Nanobody designs against a DUF3081 domain-containing protein

The target was a DUF3081 domain-containing protein from Alteromonadales.

Target sequence: MKNQLDVSGLLAAFNKISQYGQRTESGYKLDGIEASSDFDGYTVYLSDGVSQLTVFFHNKYQLDTPDNAASERLLNKLTYIQTHEY

Starting nanobody, numbered sequentially along the chain: QVQLVESGGGLAQAGGSLRLSCAASGRTDSLYAMAWFRQPPGKEREFVAAGSLRSDDTYYADSVKGRFTISRDNAKNTVYLQMNSLKPEDTAVYYCAALHFFQGLDESLFPYWGQGTQVTVSS

In silico complex, binder last:
Amino acid sequence: MKNQLDVSGLLAAFNKISQYGQRTESGYKLDGIEASSDFDGYTVYLSDGVSQLTVFFHNKYQLDTPDNAASERLLNKLTYIQTHEY
Amino acid sequence: QVQLVESGGGLAQAGGSLRLSCAASGRTDSLYAMAWFRQPPGKEREFVAAGSLRSDDTYYADSVKGRFTISRDNAKNTVYLQMNSLKPEDTAVYYCAALHFFQGLDESLFPYWGQGTQVTVSS
Repeated sequence: MKNQLDVSGLLAAFNKISQYGQRTESGYKLDGIEASSDFDGYTVYLSDGVSQLTVFFHNKYQLDTPDNAASERLLNKLTYIQTHEY
Repeated sequence: QVQLVESGGGLAQAGGSLRLSCAASGRTDSLYAMAWFRQPPGKEREFVAAGSLRSDDTYYADSVKGRFTISRDNAKNTVYLQMNSLKPEDTAVYYCAALHFFQGLDESLFPYWGQGTQVTVSS
């Protein structure tokens, strides 16, 4: 049964936000998603202001979200960013 | 955007040395890592070395450990690859690449690449 997010796709979205997004105090923002990281870039964060994905080494992640509808909104936007040509 | 320009390639004898440079320009404050990859003739591109732009962390492919050293000059937005004890198997086009984070060294994650510089090592 396949329930895991595609971590390489999440990182691809992070790249697009950093590449094409506008600088914010903590990172870059594109299409409503802010991308930021820890100091060294080993842990990365993707947030729409309501939910947050944290991406760790070894294809691990943590999704902090208030409910399933919020999580779907964040994931759908990340898929859009991953595949959209800017 | 970020542009990367390699230099320093050329012809060397086995046992010799070369030093590659990669200068970054553009939105460089968004970068966390720079890396060197190489593509030997007729083979797929492979990882060589990577360095953090924020710490002293470095990583090397086993085939180059002890012979190659990655370093940086942050004032010039430049990384270097010092290649010592060169072998004919080091013959390849060497590419500089840059990344917005420092996890995973799979080439598919790197959004920025230089044009490549040829290194040829004769026996």

All structures and binding outcomes here were predicted by computer, and none came from an assay.

The first design combined R54K in CDR2 with F101M in CDR3. R54 had rested against target F39, and F101 against target L11, F14, N15 and V44. With both replacements, the binder was predicted to bind better, and it became the running best. K54 shifted to target D40, a suitable neighbour for a positive charge, while M101 kept the phenylalanine's partners. Flexible methionine may have fitted that mostly hydrophobic patch more easily, but either replacement could have brought the gain.

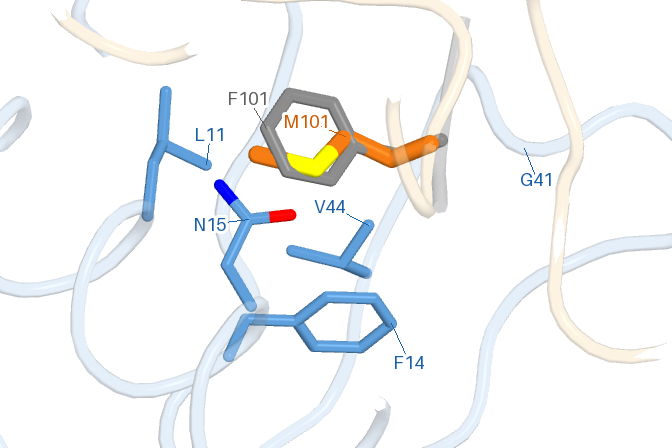
F101M beside target L11, F14, N15, G41 and V44, with the old side chain gray, the new one orange and target residues blue. In every panel, a dashed line is a polar contact in that particular model; the description keeps to bonds found in a majority of the models.

D57N changed a CDR2 aspartate that hydrogen-bonded to target Y42 and lay near the like charge of target D40. The variant's affinity was estimated to be lower than that of the running best. N57 lost Y42 and only grazed D40. The aspartate's hydrogen bond was probably worth more than relief from repulsion.

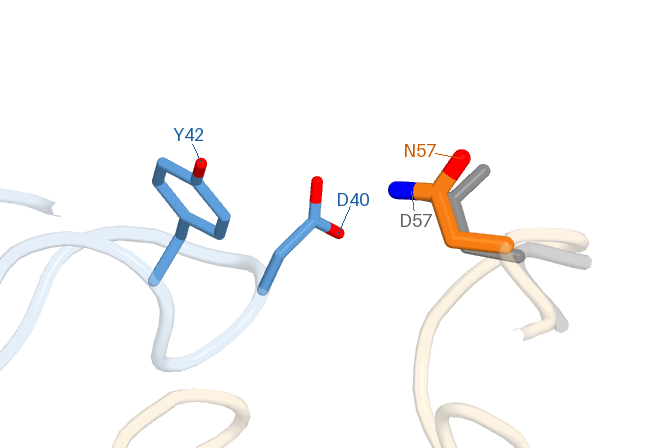
D57N with target D40 and Y42.

M101V and G104W were made together in CDR3, where M101 met target L11, F14, N15 and V44, and G104 brushed L11. Afterwards, the binder was predicted to hold on far more loosely than the running best. V101 retained only F14 and V44, and W104 found no stable partner. Valine was probably too short to span the patch, and tryptophan may also have disturbed the loop.

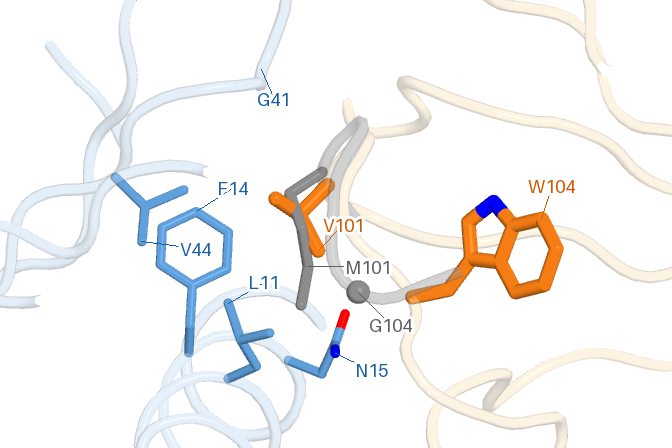
M101V and G104W with target L11, F14, N15, G41 and V44.

The next design paired F102Y with P111D in CDR3. F102 lay against target Y42 and shared a backbone hydrogen bond with target G41, while P111 touched target N15. The modelled interface became far weaker. The binder could not be placed reliably, so there were no contacts to explain the loss.

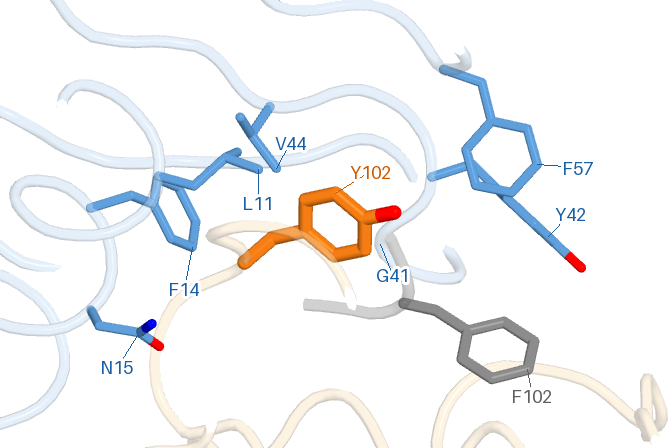
F102Y laid onto the earlier design's pose, with target L11, F14, N15, G41, Y42, V44 and F57.

D29I, F102L and Y112D replaced a CDR1 residue salt-bridged to target R23, the contact with target G41 and Y42, and a CDR3 tyrosine against target Q19. The prediction flagged a large possible affinity loss. No dependable binding geometry emerged. Isoleucine could not have kept the salt bridge, but the blame could not be divided among the replacements.

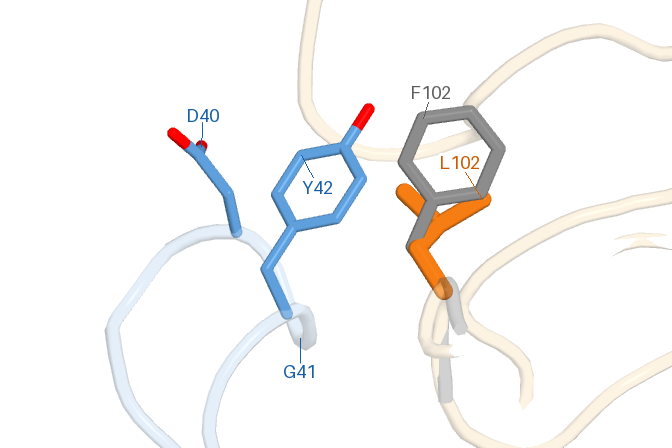
F102L with target D40, G41 and Y42.

L99S, F102T and L109T all put small hydroxyl-bearing residues into CDR3. L99 had only skimmed target N15, F102 met target G41 and Y42, and L109 lay against target L11 and A12 with its backbone bonded to N15. This variant was predicted to perform better and became the running best. S99 hydrogen-bonded to N15, and T109 kept the backbone bond while giving up the hydrophobic contacts. T102 held on to G41 and Y42 and added a hydrogen bond to the backbone of target D40. Small polar side chains seemed to suit these polar partners, though none was tested alone.

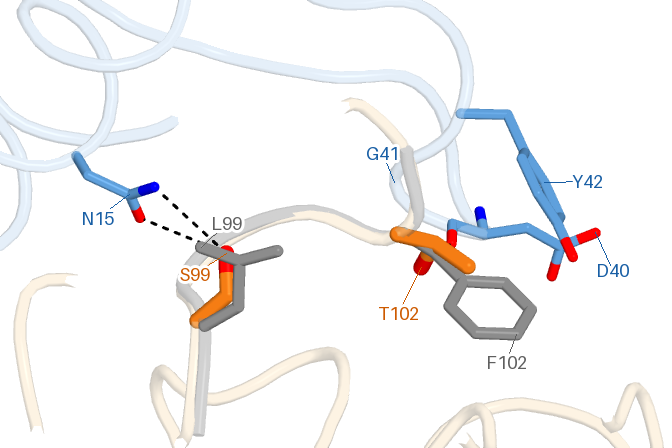
F102T and L99S with target N15, D40, G41 and Y42.

R27S, S99R and Q103A came next. R27 in CDR1 hydrogen-bonded to target Y28 and the Q19 backbone, and S99 to target N15. Q103 in CDR3 touched target L11, Y42 and F57 and bonded to the backbone of Y42 and V55. With these replacements, binding was predicted to be far worse. The binder's position was uncertain. Alanine could not supply glutamine's side-chain hydrogen bonds, which was one plausible cause among several.

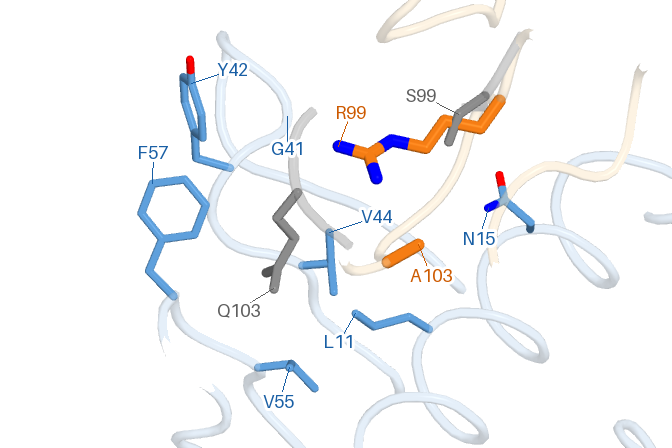
Q103A and S99R laid onto the earlier design's pose, with target L11, N15, G41, Y42, V44, V55 and F57.

Another design combined R27F, S30D and T102P. R27 engaged target Q19 and Y28, S30 in CDR1 also touched Y28, and T102 bonded to the backbone of target D40 and G41. Affinity was estimated to be far below that of the running best. D30 gained a salt bridge to target R23 and a hydrogen bond to Y28, but F27 had no lasting contact. P102, lacking both a hydroxyl and a backbone NH, lost threonine's hydrogen bonds, and binder Q103 lost its bond to target V55. These losses apparently outweighed the gains.

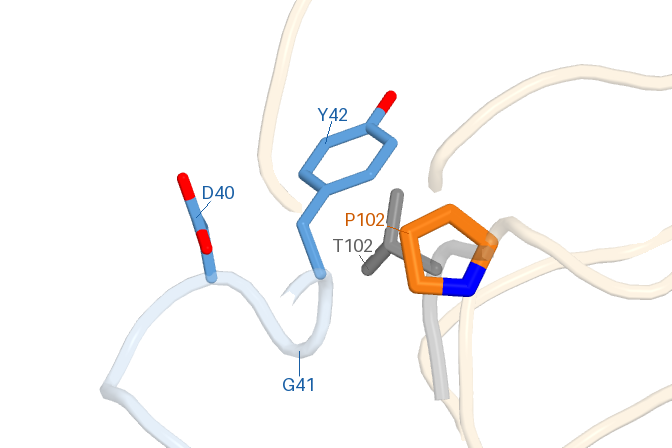
T102P with target D40, G41 and Y42.

R27E, Y59Q and G104N altered the arginine at target Q19 and Y28, a CDR2 tyrosine hydrogen-bonded to target Y42, and the glycine near target L11. The modelled binder held on more loosely than the running best. N104 settled against L11, but E27 and Q59 both lost their hold. Glutamate cannot donate hydrogen bonds as arginine does, and glutamine may have been too short to reach Y42.

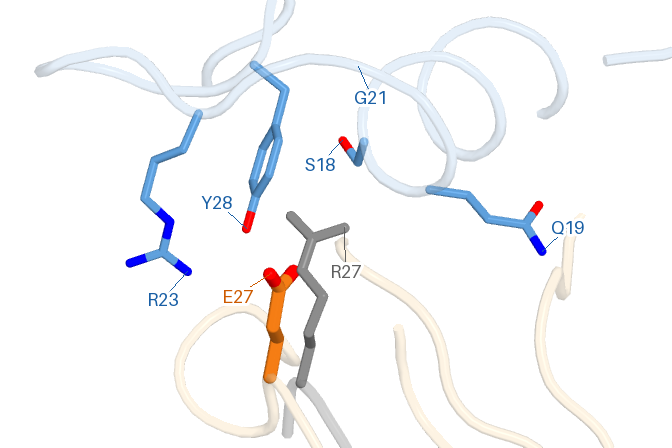
R27E with target S18, Q19, G21, R23 and Y28.

T102F and T109L restored the starting residues in place of the threonines, which bonded to the target's D40 and G41 backbone and to N15, respectively. The predicted interface became weaker. F102 lost the D40 bond and L109 returned to target L11. Binder positions 99, 100 and 109 all lost their hydrogen bonds to N15. The serine at 99 therefore seemed to need at least one of the threonines alongside it.

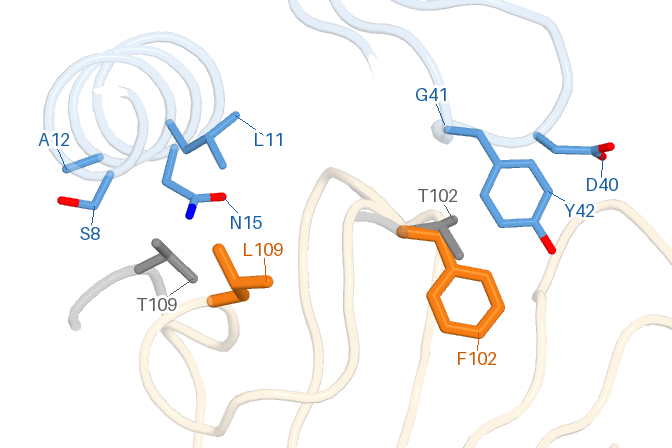
T102F and T109L with target S8, L11, A12, N15, D40, G41 and Y42.

M101W and P111L enlarged the methionine against target L11, F14 and V44 and the proline against target N15. The computed result flagged a large possible affinity loss. The complex had no trustworthy arrangement. Tryptophan may have overfilled the patch, or the loop may have needed proline's rigidity.

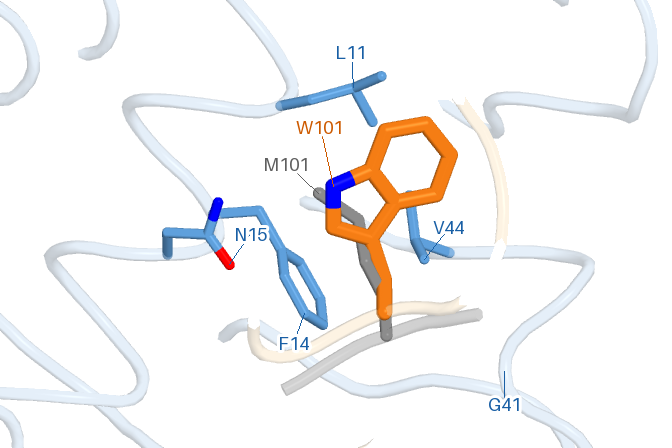
M101W with target L11, F14, N15, G41 and V44.

Y32K, D57S and P111V were tried together. Y32 in CDR1 lay over target D40 and G41, D57 bonded to target Y42, and P111 touched target N15. The variant was predicted to perform far worse than the running best. K32 bonded to the backbone of target F39, and V111 still touched N15. However, S57 and binder Y59 both lost Y42, and binder M101 lost target V44. Loosening around Y42 may have contributed, as it seemed to with D57N.

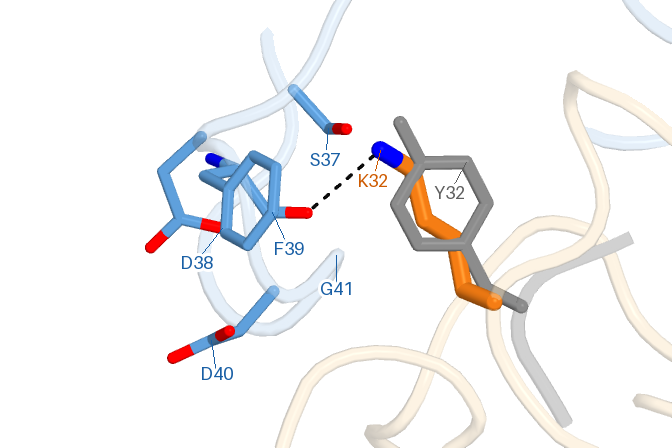
Y32K with target S37, D38, F39, D40 and G41.

S30R, S99N and T109S changed a contact with target Y28 and the side-chain and backbone bonds to target N15. With these replacements, the binder was expected to bind far worse. R30 reached the backbone of target T24 and E25, and N99 kept a bond to N15. S109 only grazed N15, and binder H100 no longer rested against it. The added reach in CDR1 apparently did not make up for a poorer fit around N15.

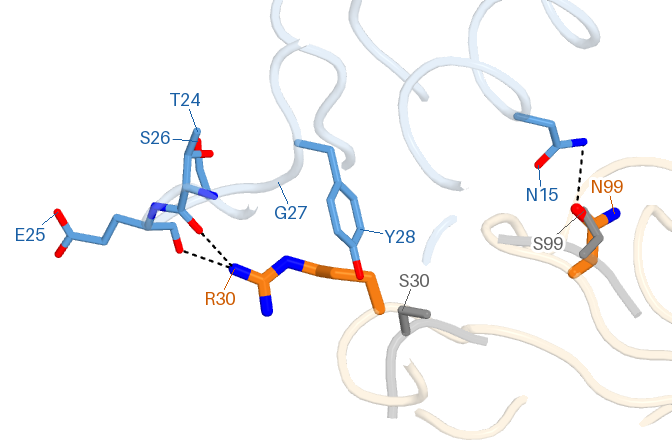
S30R and S99N with target N15, T24, E25, S26, G27 and Y28.

Y59W replaced the CDR2 tyrosine that hydrogen-bonded to target Y42. Affinity was estimated to be higher, and this design became the running best. W59 lay against Y42 without the hydrogen bond. Its broader ring probably made aromatic contact worth more than that bond, whereas the earlier glutamine had provided neither.

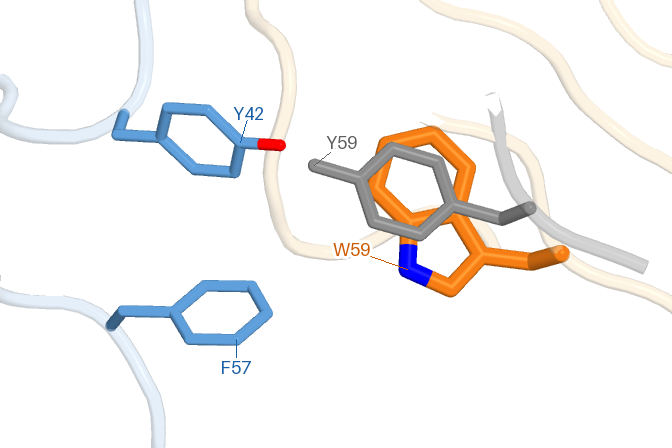
Y59W with target Y42 and F57.

M101F put the starting phenylalanine back in place of the methionine against target L11, F14 and V44. The binder was predicted to hold on far more loosely than the running best. F101 touched L11, F14 and N15 but missed V44. Binder S99 lost its bond to N15, and binder Q103 slipped off L11. This single replacement supported the idea that a flexible chain fitted here better than a rigid ring.

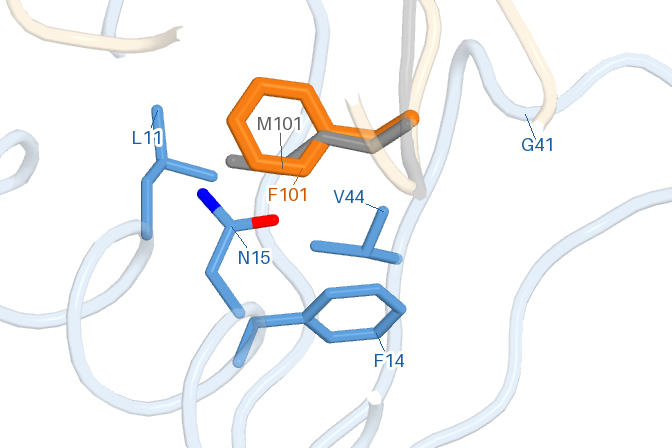
M101F with target L11, F14, N15, G41 and V44.

T102F, Q103F and S108E changed CDR3 residues that hydrogen-bonded, respectively, to the target's D40 and G41 backbone, its Y42 and V55 backbone, and S8. The modelled interface became far weaker. No reliable placement was found. The phenylalanines had no polar groups to offer the target's backbone, a likely cost, though the glutamate could also have mattered.

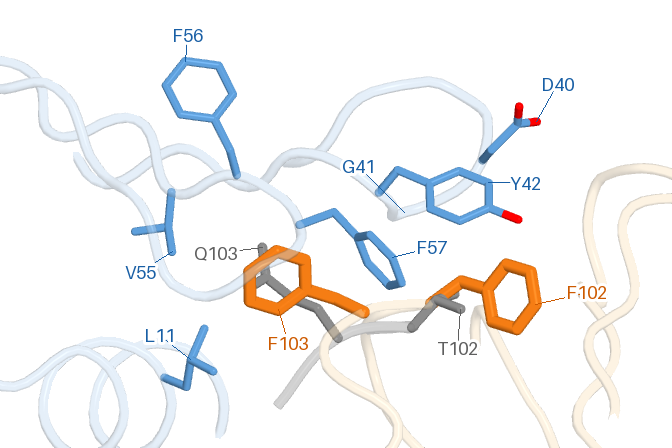
Q103F and T102F with target L11, D40, G41, Y42, V55, F56 and F57.

S30A, Y32S and T109N altered the contacts with target Y28, with target D40 and G41, and with target N15. The prediction flagged a large possible affinity loss. A30 kept Y28, and N109 kept the backbone bond and added target L11, but S32 was left with only glancing contact. Binder R27 lost its bonds to target S18 and Q19, and binder S99 its bond to N15. Removing the tyrosine ring may have unseated CDR1, although it was not tested separately.

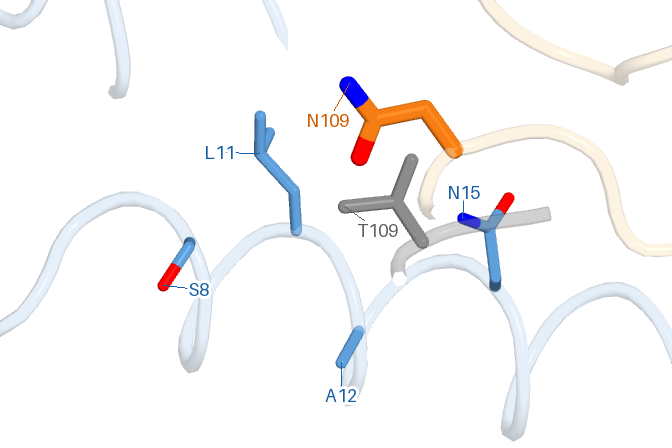
T109N with target S8, L11, A12 and N15.

L105P changed a CDR3 leucine that had no persistent target contact. The variant was predicted to perform far worse than the running best. P105 made no stable contact either, yet binder R27 lost its bond to target Y28, S99 its bond to target N15, and M101 its contact with target V44. Proline probably distorted the loop that positioned the contacting residues.

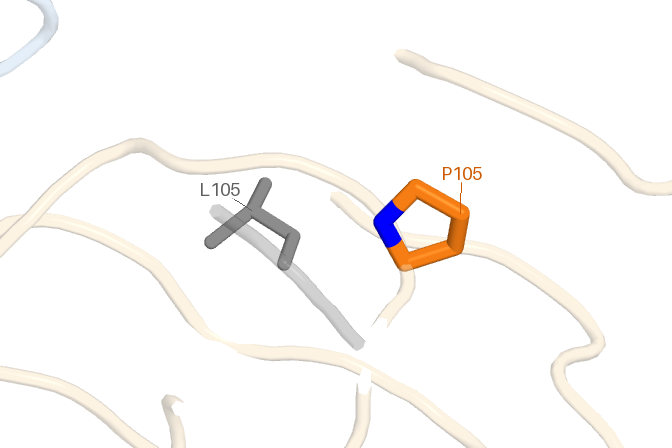
L105P, with the old binder laid onto the new pose and no target residue close enough to draw.

P111V replaced only the proline against target N15. Binding was predicted to be far worse. V111 still touched N15, and the only contact lost was binder S108's hydrogen bond to target S8. That hardly explained so large a drop, and proline may have been setting the shape of CDR3. This replacement could also have accounted for much of the earlier loss with Y32K and D57S.

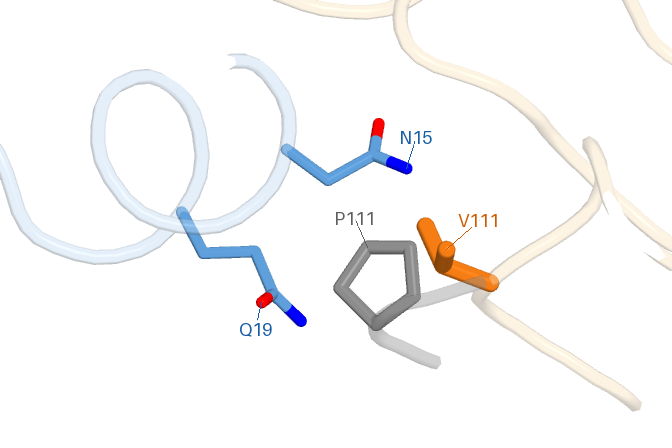
P111V with target N15 and Q19.

The best design overall carried R54K, Y59W, L99S, F101M, F102T and L109T. It was predicted to bind far better than the starting nanobody, with a confidently modelled interface.

Final sequence: QVQLVESGGGLAQAGGSLRLSCAASGRTDSLYAMAWFRQPPGKEREFVAAGSLKSDDTWYADSVKGRFTISRDNAKNTVYLQMNSLKPEDTAVYYCAASHMTQGLDESTFPYWGQGTQVTVSS

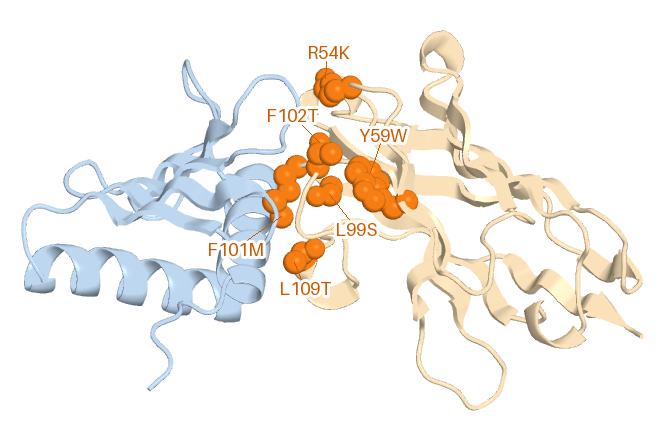
The final complex, with the target pale blue, the binder pale orange and side chains that differ from the start shown as orange spheres.

The predictions favored an interface carried mainly by CDR3. Position 101 wanted a long, flexible hydrophobic side chain, methionine, against target L11, F14 and V44. T102 and Q103 supplied hydrogen bonds to the target's backbone at D40, G41, Y42 and V55, while small, polar S99 and T109 engaged target N15. In CDR2, target Y42 was best served by an aspartate at 57 and a broad aromatic ring at 59. In CDR1, the favored designs kept R27 at target S18, Q19 and Y28, and Y32 over target D40 and G41, though both were changed only in combinations.

The clearest things to avoid, by these predictions, were phenylalanine at 101, asparagine at 57, proline at 105 and loss of the proline at 111. New contacts elsewhere did not rescue designs that gave up established hydrogen bonds, and the shape of CDR3 appeared to matter even where it did not touch the target.